An arginine projects from a helix at the binding site on the target, a DUF4279 domain-containing protein from Nocardiopsaceae. Around it lie glycines, alanines and aliphatic side chains, interspersed with other charged residues.

Target sequence: MSEPPFRLSVGLGVTLDEGHVRDLRAALAESGNDSLLVERHTRRGVSWRIDLGEAQRPDELFRRLAVLGEGVARVIAGIVRAQTGGAPAGPYEAWVVLSLCQKIDEPDDPRQSGISIDEDVVAWAALAGAAIDIDQYVYVD

Starting nanobody (VHH): QVQLQESGGGLVQAGGSLRLSCAASGSIVKLDGMGWYRQAPGKQREFVAISVLTVGILAGSVKGRFTISRDNAKNTVYLQMNSLEPEDTAVYYCNVGDGLGDYWGQGTQVTVSA

Here is the predicted structure of the unmutated complex.
């Protein structure tokens, strides 16, 4: 009880040019969400993500995604096209990833056994050019 | 349904300028993005520019030479193309999203002679 079991973010596989960081912040600011864009420093360099946070249920996180709006999805896709020339990221990779993480601590609980992805989430991901990645972490004992 | 009318294409010598326009009409609820793609013969369609919210994004190959702008009162997007080069020769397509679907114009030919 406790820590929320779900986390949602939008990860960008390109290192954003400084001007495009500003463009994406401006787009997010239209809904008051510019602070959700966070920098991650990794051993491979700087990566950017939109951190939609944690919740007890996925539908709350999906509502936060919806608040960003289709305009933000199109800005993300435009930036990726501008920086990559439309080149594919690779056979098993995507430039944009909508990432849902779930912590499962009671694997026999039917409330923890599945995730439904709403049509509007799929539509948002399609506009952004995003793959949907689901990580489920089961721990017991 | 949304209808798109493109104009402004043509033949121009290298170093010249053209301005493309795309006006959207019909059953318009809300336009999210208005932009441009292009396709040269034998090549895949490629992104040129998009105007979304308060932001304009241009492909790297045209940055500094092209400018995108829009007039929301007229539902019209413009592509100002300066310092044109022969590799800019293509059919330019308007693309508009309204939240219900993506719409494409029929294309306007831009030919840049050396």
């Amino acid at each position: 009880m406790s820590e929320p079991p779900f986390r949602l973010s939008v990860g960008l596989g390109v290192t954003l040019d400084e001007g495009h960081v500003r463009d994406l912040r401006a787009a997010l600011a239209e809904s008051g969400n510019d602070s959700l864009l966070v920098e991650r420093h990794t051993r491979r360099g700087v990566s950017w993500r939109i951190d939609l946070g944690e919740a007890q249920r996925p539908d709350e996180l999906f509502r936060r995604l919806a608040v960003l709006g289709e305009g933000v999805a199109r800005v993300i896709a435009g930036i990726v096209r501008a920086q990559t020339g439309g080149a594919p990221a690779g056979p098993y990779e995507a430039w944009v990833v909508l990432s849902l993480c779930q912590k499962i601590d009671e694997p026999d609980d039917p409330r923890q056994s599945g995730i439904s992805i709403d049509e509007d989430v799929v539509a948002w991901a399609a506009l952004a050019g995003a793959a949907i990645d689901i990580d489920q972490y089961v721990y017991v004992d | 349904q949304v209808q798109l009318q493109e104009s402004g294409g043509g033949l121009v010598q290298a170093g010249g300028s053209l301005r493309l326009s795309c006006a959207a009409s019909g059953s318009i609820v809300k336009l999210d993005g208005m932009g441009w793609y292009r396709q040269a013969p034998g090549k895949q369609r490629e992104f040129v520019a998009i105007s979304v919210l308060t932001v304009g994004i241009l492909a790297g190959s045209v940055k500094g030479r092209f400018t995108i702008s829009r007039d929301n009162a007229k539902n019209t997007v413009y592509l100002q193309m300066n310092s044109l080069e022969p590799e800019d020769t293509a059919v330019y397509y308007c693309n508009v999203g309204d939240g219900l679907g993506d719409y494409w114009g029929q294309g306007t030919q831009v030919t840049v002679s050396a």

Numbering runs sequentially along each chain and follows no antibody scheme. All structures and outcomes were computed, and none was measured.

That arginine, R74, initially formed a salt bridge with D102 in the binder's CDR3. In CDR2, V52, L53, V55 and I57 lay against the target's helices. Framework Y37 hydrogen-bonded to target R81, framework F47 rested on R81 and A82, and D32 in CDR1 sat near the like charge of target E70.

## Candidate 1: L53A and D98N

In the model, L53A with D98N rendered the binder less sticky toward the target, and the starting design stayed. Binder L53 had covered target A27, E30 and G71, whereas D98 in CDR3 only grazed R74. The variant could not be placed reliably. Losing the leucine's nonpolar surface was a plausible cause, though neither substitution was tried alone.

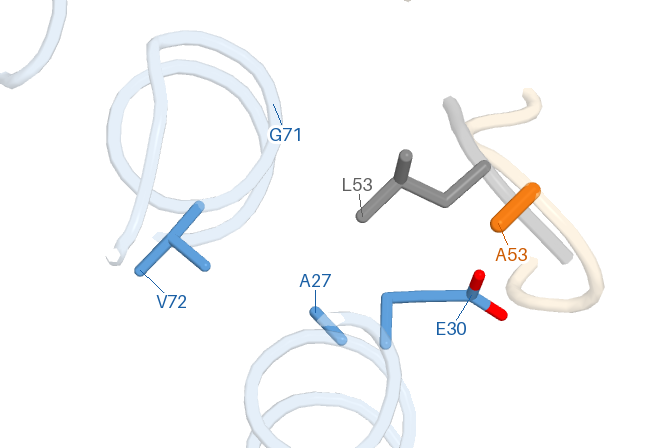
L53A beside target A27, E30, G71 and V72, with the old side chain gray, the new one orange and target residues blue. Here and below, any dashes link polar atoms that lie close in one sampled model; only those that persist from model to model count as bonds in the text.

## Candidate 2: T54S

The T54S variant's affinity was estimated to be higher than that of the starting design, and it was carried forward. In CDR2, threonine had only brushed target A26 and E30, while serine hydrogen-bonded to E30. Removing the methyl group may have freed the hydroxyl to face the carboxylate.

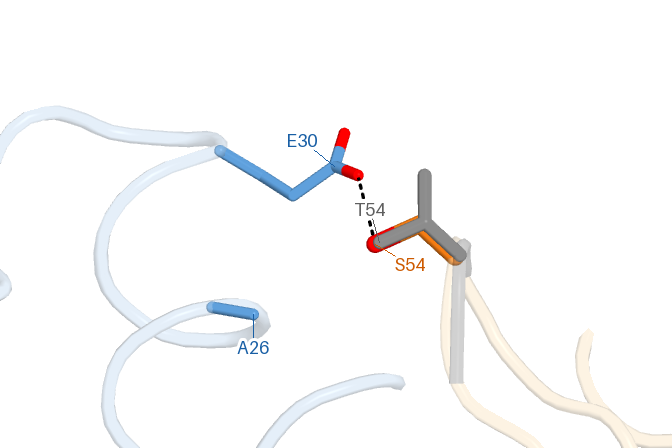
T54S beside target A26 and E30.

## Candidate 3: D32N

Once D32N was in the sequence, predicted affinity was lower, so D32 stayed. In the best design so far, this aspartate lay against target R74 and formed a salt bridge with it. Asparagine replaced the like-charge encounter at target E70 with a hydrogen bond, and binder F47 gained contact with G78, but these apparently did not repay the loss of R74.

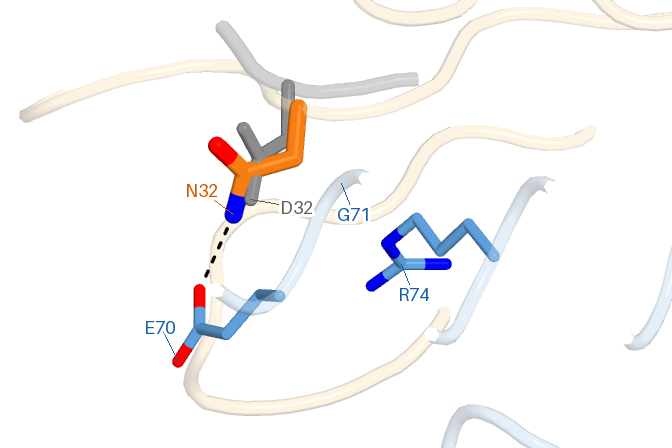
D32N with target E70, G71 and R74.

## Candidate 4: V52Q

V52Q made the modelled binder far less sticky and was dropped. The valine had nestled against target G71, R74 and V75, and the variant had no dependable placement. A longer, polar side chain probably suited this close, largely nonpolar contact poorly.

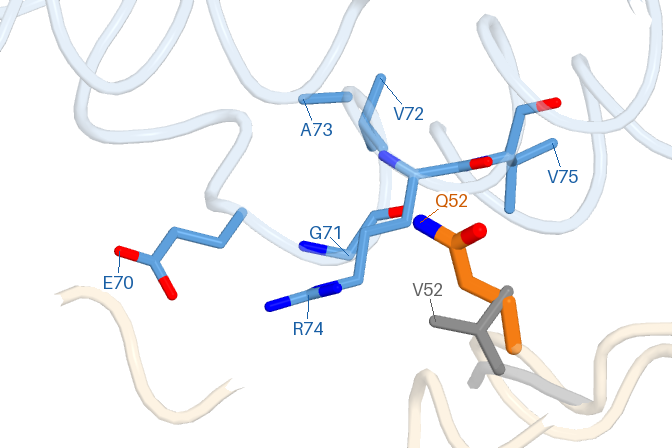
V52Q overlaid on the earlier pose, near target G71, R74 and V75.

## Candidate 5: D102W

Estimated affinity for D102W fell far below that of the best design so far, which was retained. The substitution removed a carboxylate paired with target R74, and no credible complex emerged. The lost charge could not be separated from the difficulty of accommodating a bulky indole.

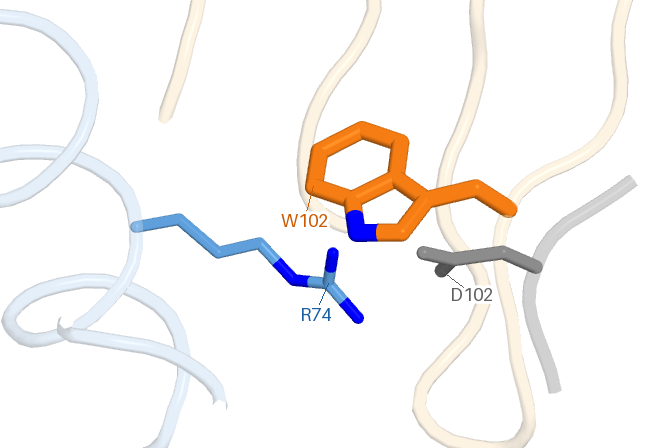
D102W beside target R74.

## Candidate 6: G56S and D98M

With G56S and D98M in place, predicted affinity rose, and both were kept. Binder position 56 in CDR2 touched target D23 lightly before and after. M98 just reached R74 and L127, where D98 had made no consistent contact.

Elsewhere, the backbone of binder G97 gained a hydrogen bond to R74, D32 and D102 lost their salt bridges to it, and D32 no longer sat near target E70. Reduced repulsion may have helped, but these mixed changes did not clearly explain the gain.

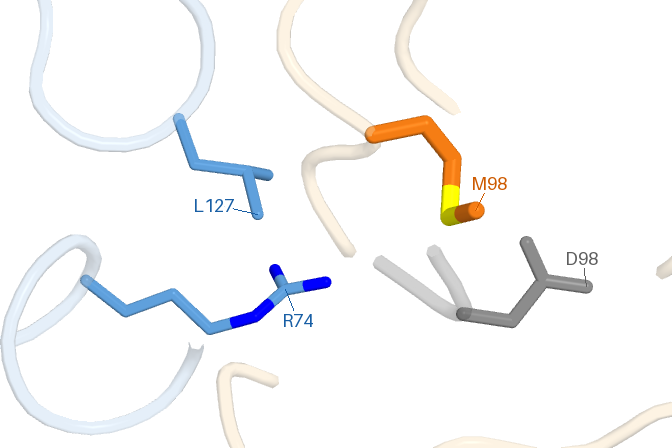
D98M with target R74 and L127, the old binder overlaid on the new pose.

## Candidate 7: I57D

I57D left the binder far less sticky in the prediction and was discarded. Isoleucine had covered target V75, G78 and I79, and the variant found no convincing position. Burying a carboxylate against that nonpolar patch would probably strip away its water without supplying a partner.

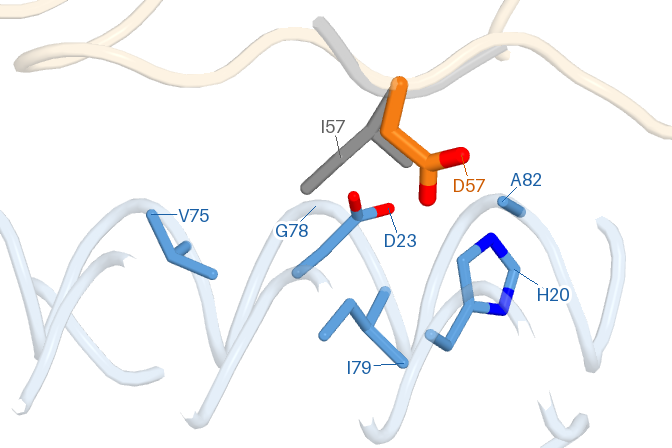
I57D overlaid on the earlier pose, near target V75, G78 and I79.

## Candidate 8: D32N, G33R and G97L

The variant combining D32N, G33R and G97L had a far lower estimated affinity than the best design so far and was set aside. Binder D32 had skimmed target G71 and R74, G33 had skimmed R74, and G97 had bonded to R74 through its backbone. No reliable arrangement was found. A new arginine beside R74 could have brought repulsion and crowding, though its share was not isolated.

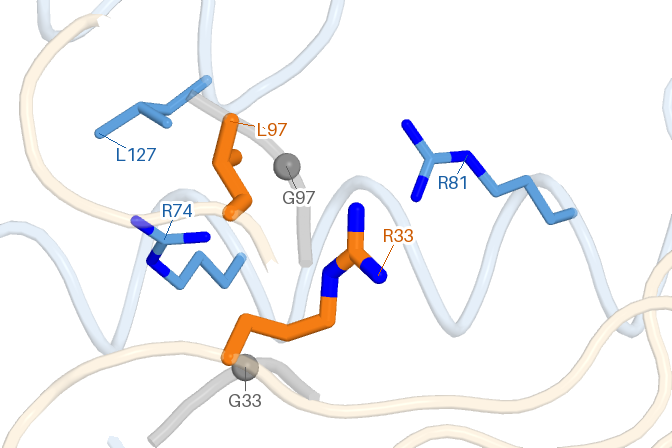
G33R and G97L overlaid on the earlier pose, with target R74, R81 and L127.

## Candidate 9: D102Q

Once D102Q was introduced, computed affinity was higher, and the substitution was kept. D102 by then had no lasting target contact, and glutamine only grazed R74 and L127. Binder D32 regained its packing and salt bridge with R74 and bonded to the backbone of target G71, while V52's packing and G97's hydrogen bond at R74 were lost. Removing an unpaired charge without adding tryptophan's bulk may have favored the D32 pairing.

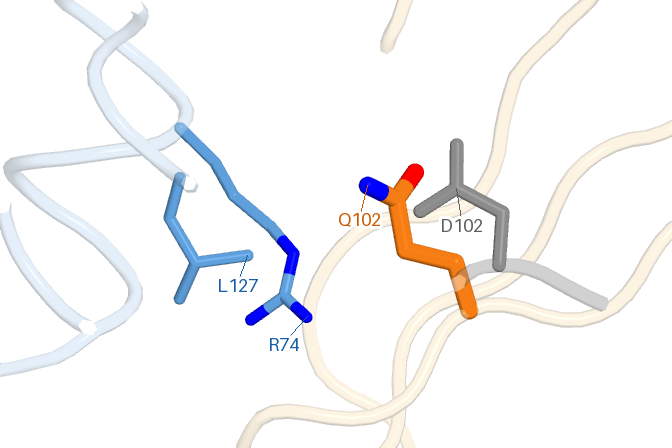
D102Q with target R74 and L127, the old binder overlaid on the new pose.

## Candidate 10: V52R, S54R and V55I

Together, V52R, S54R and V55I rendered the modelled binder far less sticky, and none was kept. V52 had rested on target G71 and V75, S54 had bonded to E30, and V55 had met D23 and V75. The variant's placement was uncertain. Despite the nearby acidic residues, two arginines were probably too large for this closely fitted loop.

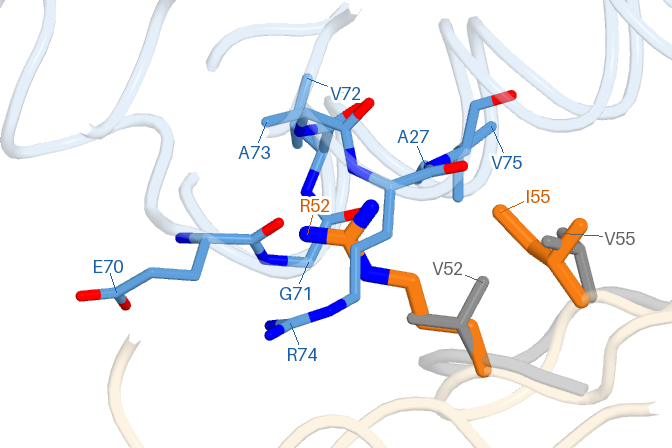
V52R and V55I overlaid on the earlier pose, near target A27, G71, R74 and V75.

## Candidate 11: I57V, L58Y and G97E

Affinity with I57V, L58Y and G97E was estimated to exceed that of the best design so far, and all three were carried forward. Where G97 had only brushed target R74, glutamate formed salt bridges with both R74 and R81. V57 held on to target I79 but gave up V75 and G78. Position 58 exchanged a faint contact with target A82 for a backbone hydrogen bond to H20.

Binder V52 regained R74 and V55 gained A26, while framework K63 came near the like charge of target R22. Binder D32, L53 and L100 lost their respective interactions with G71, V72 and E70. Pairing the arginines was an appealing explanation, but G97E was never tried alone.

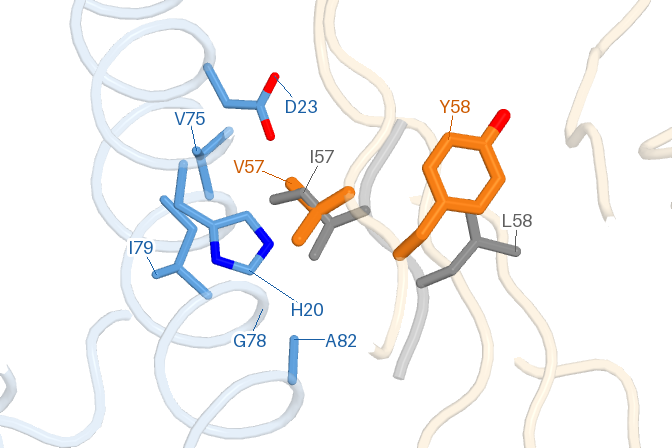
I57V and L58Y with target H20, V75, G78, I79 and A82.

## Candidate 12: L53K and V55K

With L53K and V55K in the sequence, expected affinity was far lower, and both were rejected. L53 had lain across target A27, E30 and G71, and V55 across D23, A26, A27 and V75. No trustworthy complex resulted. These positions seemed to need nonpolar packing more than positive partners for D23 and E30.

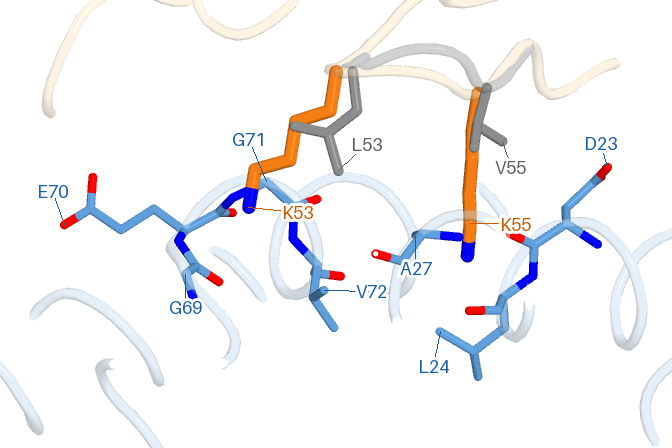
L53K and V55K overlaid on the earlier pose, near target D23, A27 and G71.

## Candidate 13: G33A

G33A made the binder neither appreciably more nor less sticky in the model, so glycine stayed. This CDR1 position had lacked a consistent contact, and alanine only just reached target R74. The methyl group appeared to fit while contributing little.

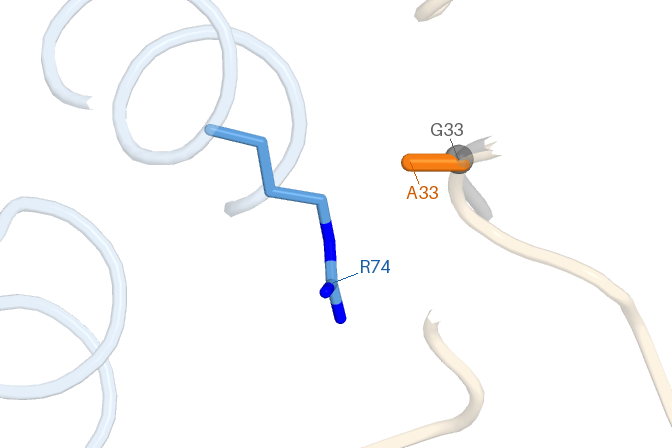
G33A beside target R74.

## Candidate 14: I50T, V52Y and L53K

The I50T, V52Y and L53K variant was estimated to bind far more weakly than the best design so far and was dropped. I50 had only skimmed target G78, but V52 and L53 together had covered A27, E30, G71, R74 and V75. The variant could not be positioned with confidence. An aromatic ring and a charge probably disrupted that compact aliphatic contact.

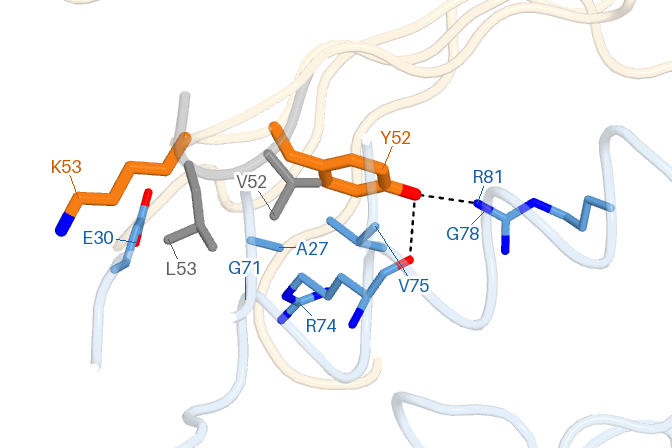
V52Y and L53K with target A27, E30, G71, R74 and V75.

## Candidate 15: G33A, V57I and L100F

After G33A, V57I and L100F, predicted affinity was about unchanged, and none was adopted. A33 grazed target R74, I57 recovered V75 and G78, and F100 in CDR3 covered A123 and L127 as leucine had. Binder Y58 lost its bond to H20, and K63 no longer approached R22. These changes may have been small or may have cancelled out.

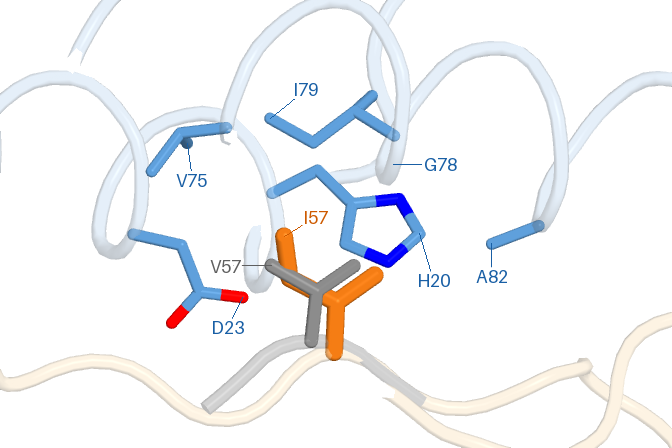
V57I with target H20, V75, G78 and I79.

## Candidate 16: V57N, A59V and G99E

In the prediction, V57N, A59V and G99E rendered the binder far less sticky, and they were not kept. V57 had contacted target I79, A59 had brushed A82, and the G99 backbone had bonded to R74. No dependable pose remained. Polarity at position 57 may again have been costly, and replacing G99 could have distorted CDR3.

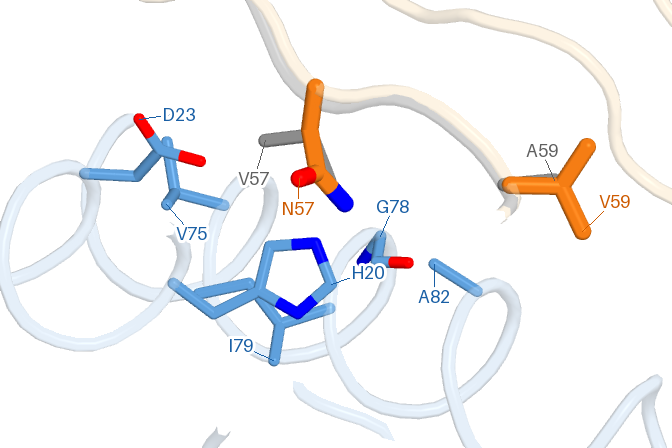
V57N and A59V overlaid on the earlier pose, near target V75, I79 and A82.

## The final design and what the predictions favor

Candidate 11 was the overall best, with a predicted affinity far above the start and a confidently modelled interface. It carried T54S, G56S, I57V, L58Y, G97E, D98M and D102Q.

Final sequence: QVQLQESGGGLVQAGGSLRLSCAASGSIVKLDGMGWYRQAPGKQREFVAISVLSVSVYAGSVKGRFTISRDNAKNTVYLQMNSLEPEDTAVYYCNVEMGLGQYWGQGTQVTVSA

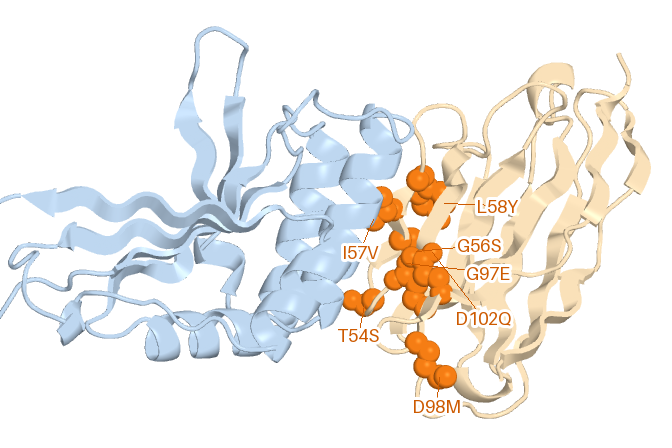
The final complex, with the target pale blue, the binder pale orange and side chains that differ from the start as orange spheres.

The predictions favored a compact, aliphatic CDR2 against the target's helices: valine at 52 and 55, leucine at 53, and valine or isoleucine at 57, with a small hydroxyl at 54 for target E30. Around target R74 they favored well-placed carboxylates, with binder D32 and E97 forming salt bridges and E97 also reaching R81, while neutral side chains served at 98 and 102. Binder Y37 and F47 at R81, L100 on A123 and L127, and backbone hydrogen bonds from Y58 and G99 completed the interface.

The clearest things to avoid were a longer polar residue at 52, a negative charge at 57, tryptophan at 102 and loss of the charge at 32. Combined substitutions also argued, less directly, against bulk at 52, shortening L53, positive charges across 52 to 55, and large replacements for G33 or G99.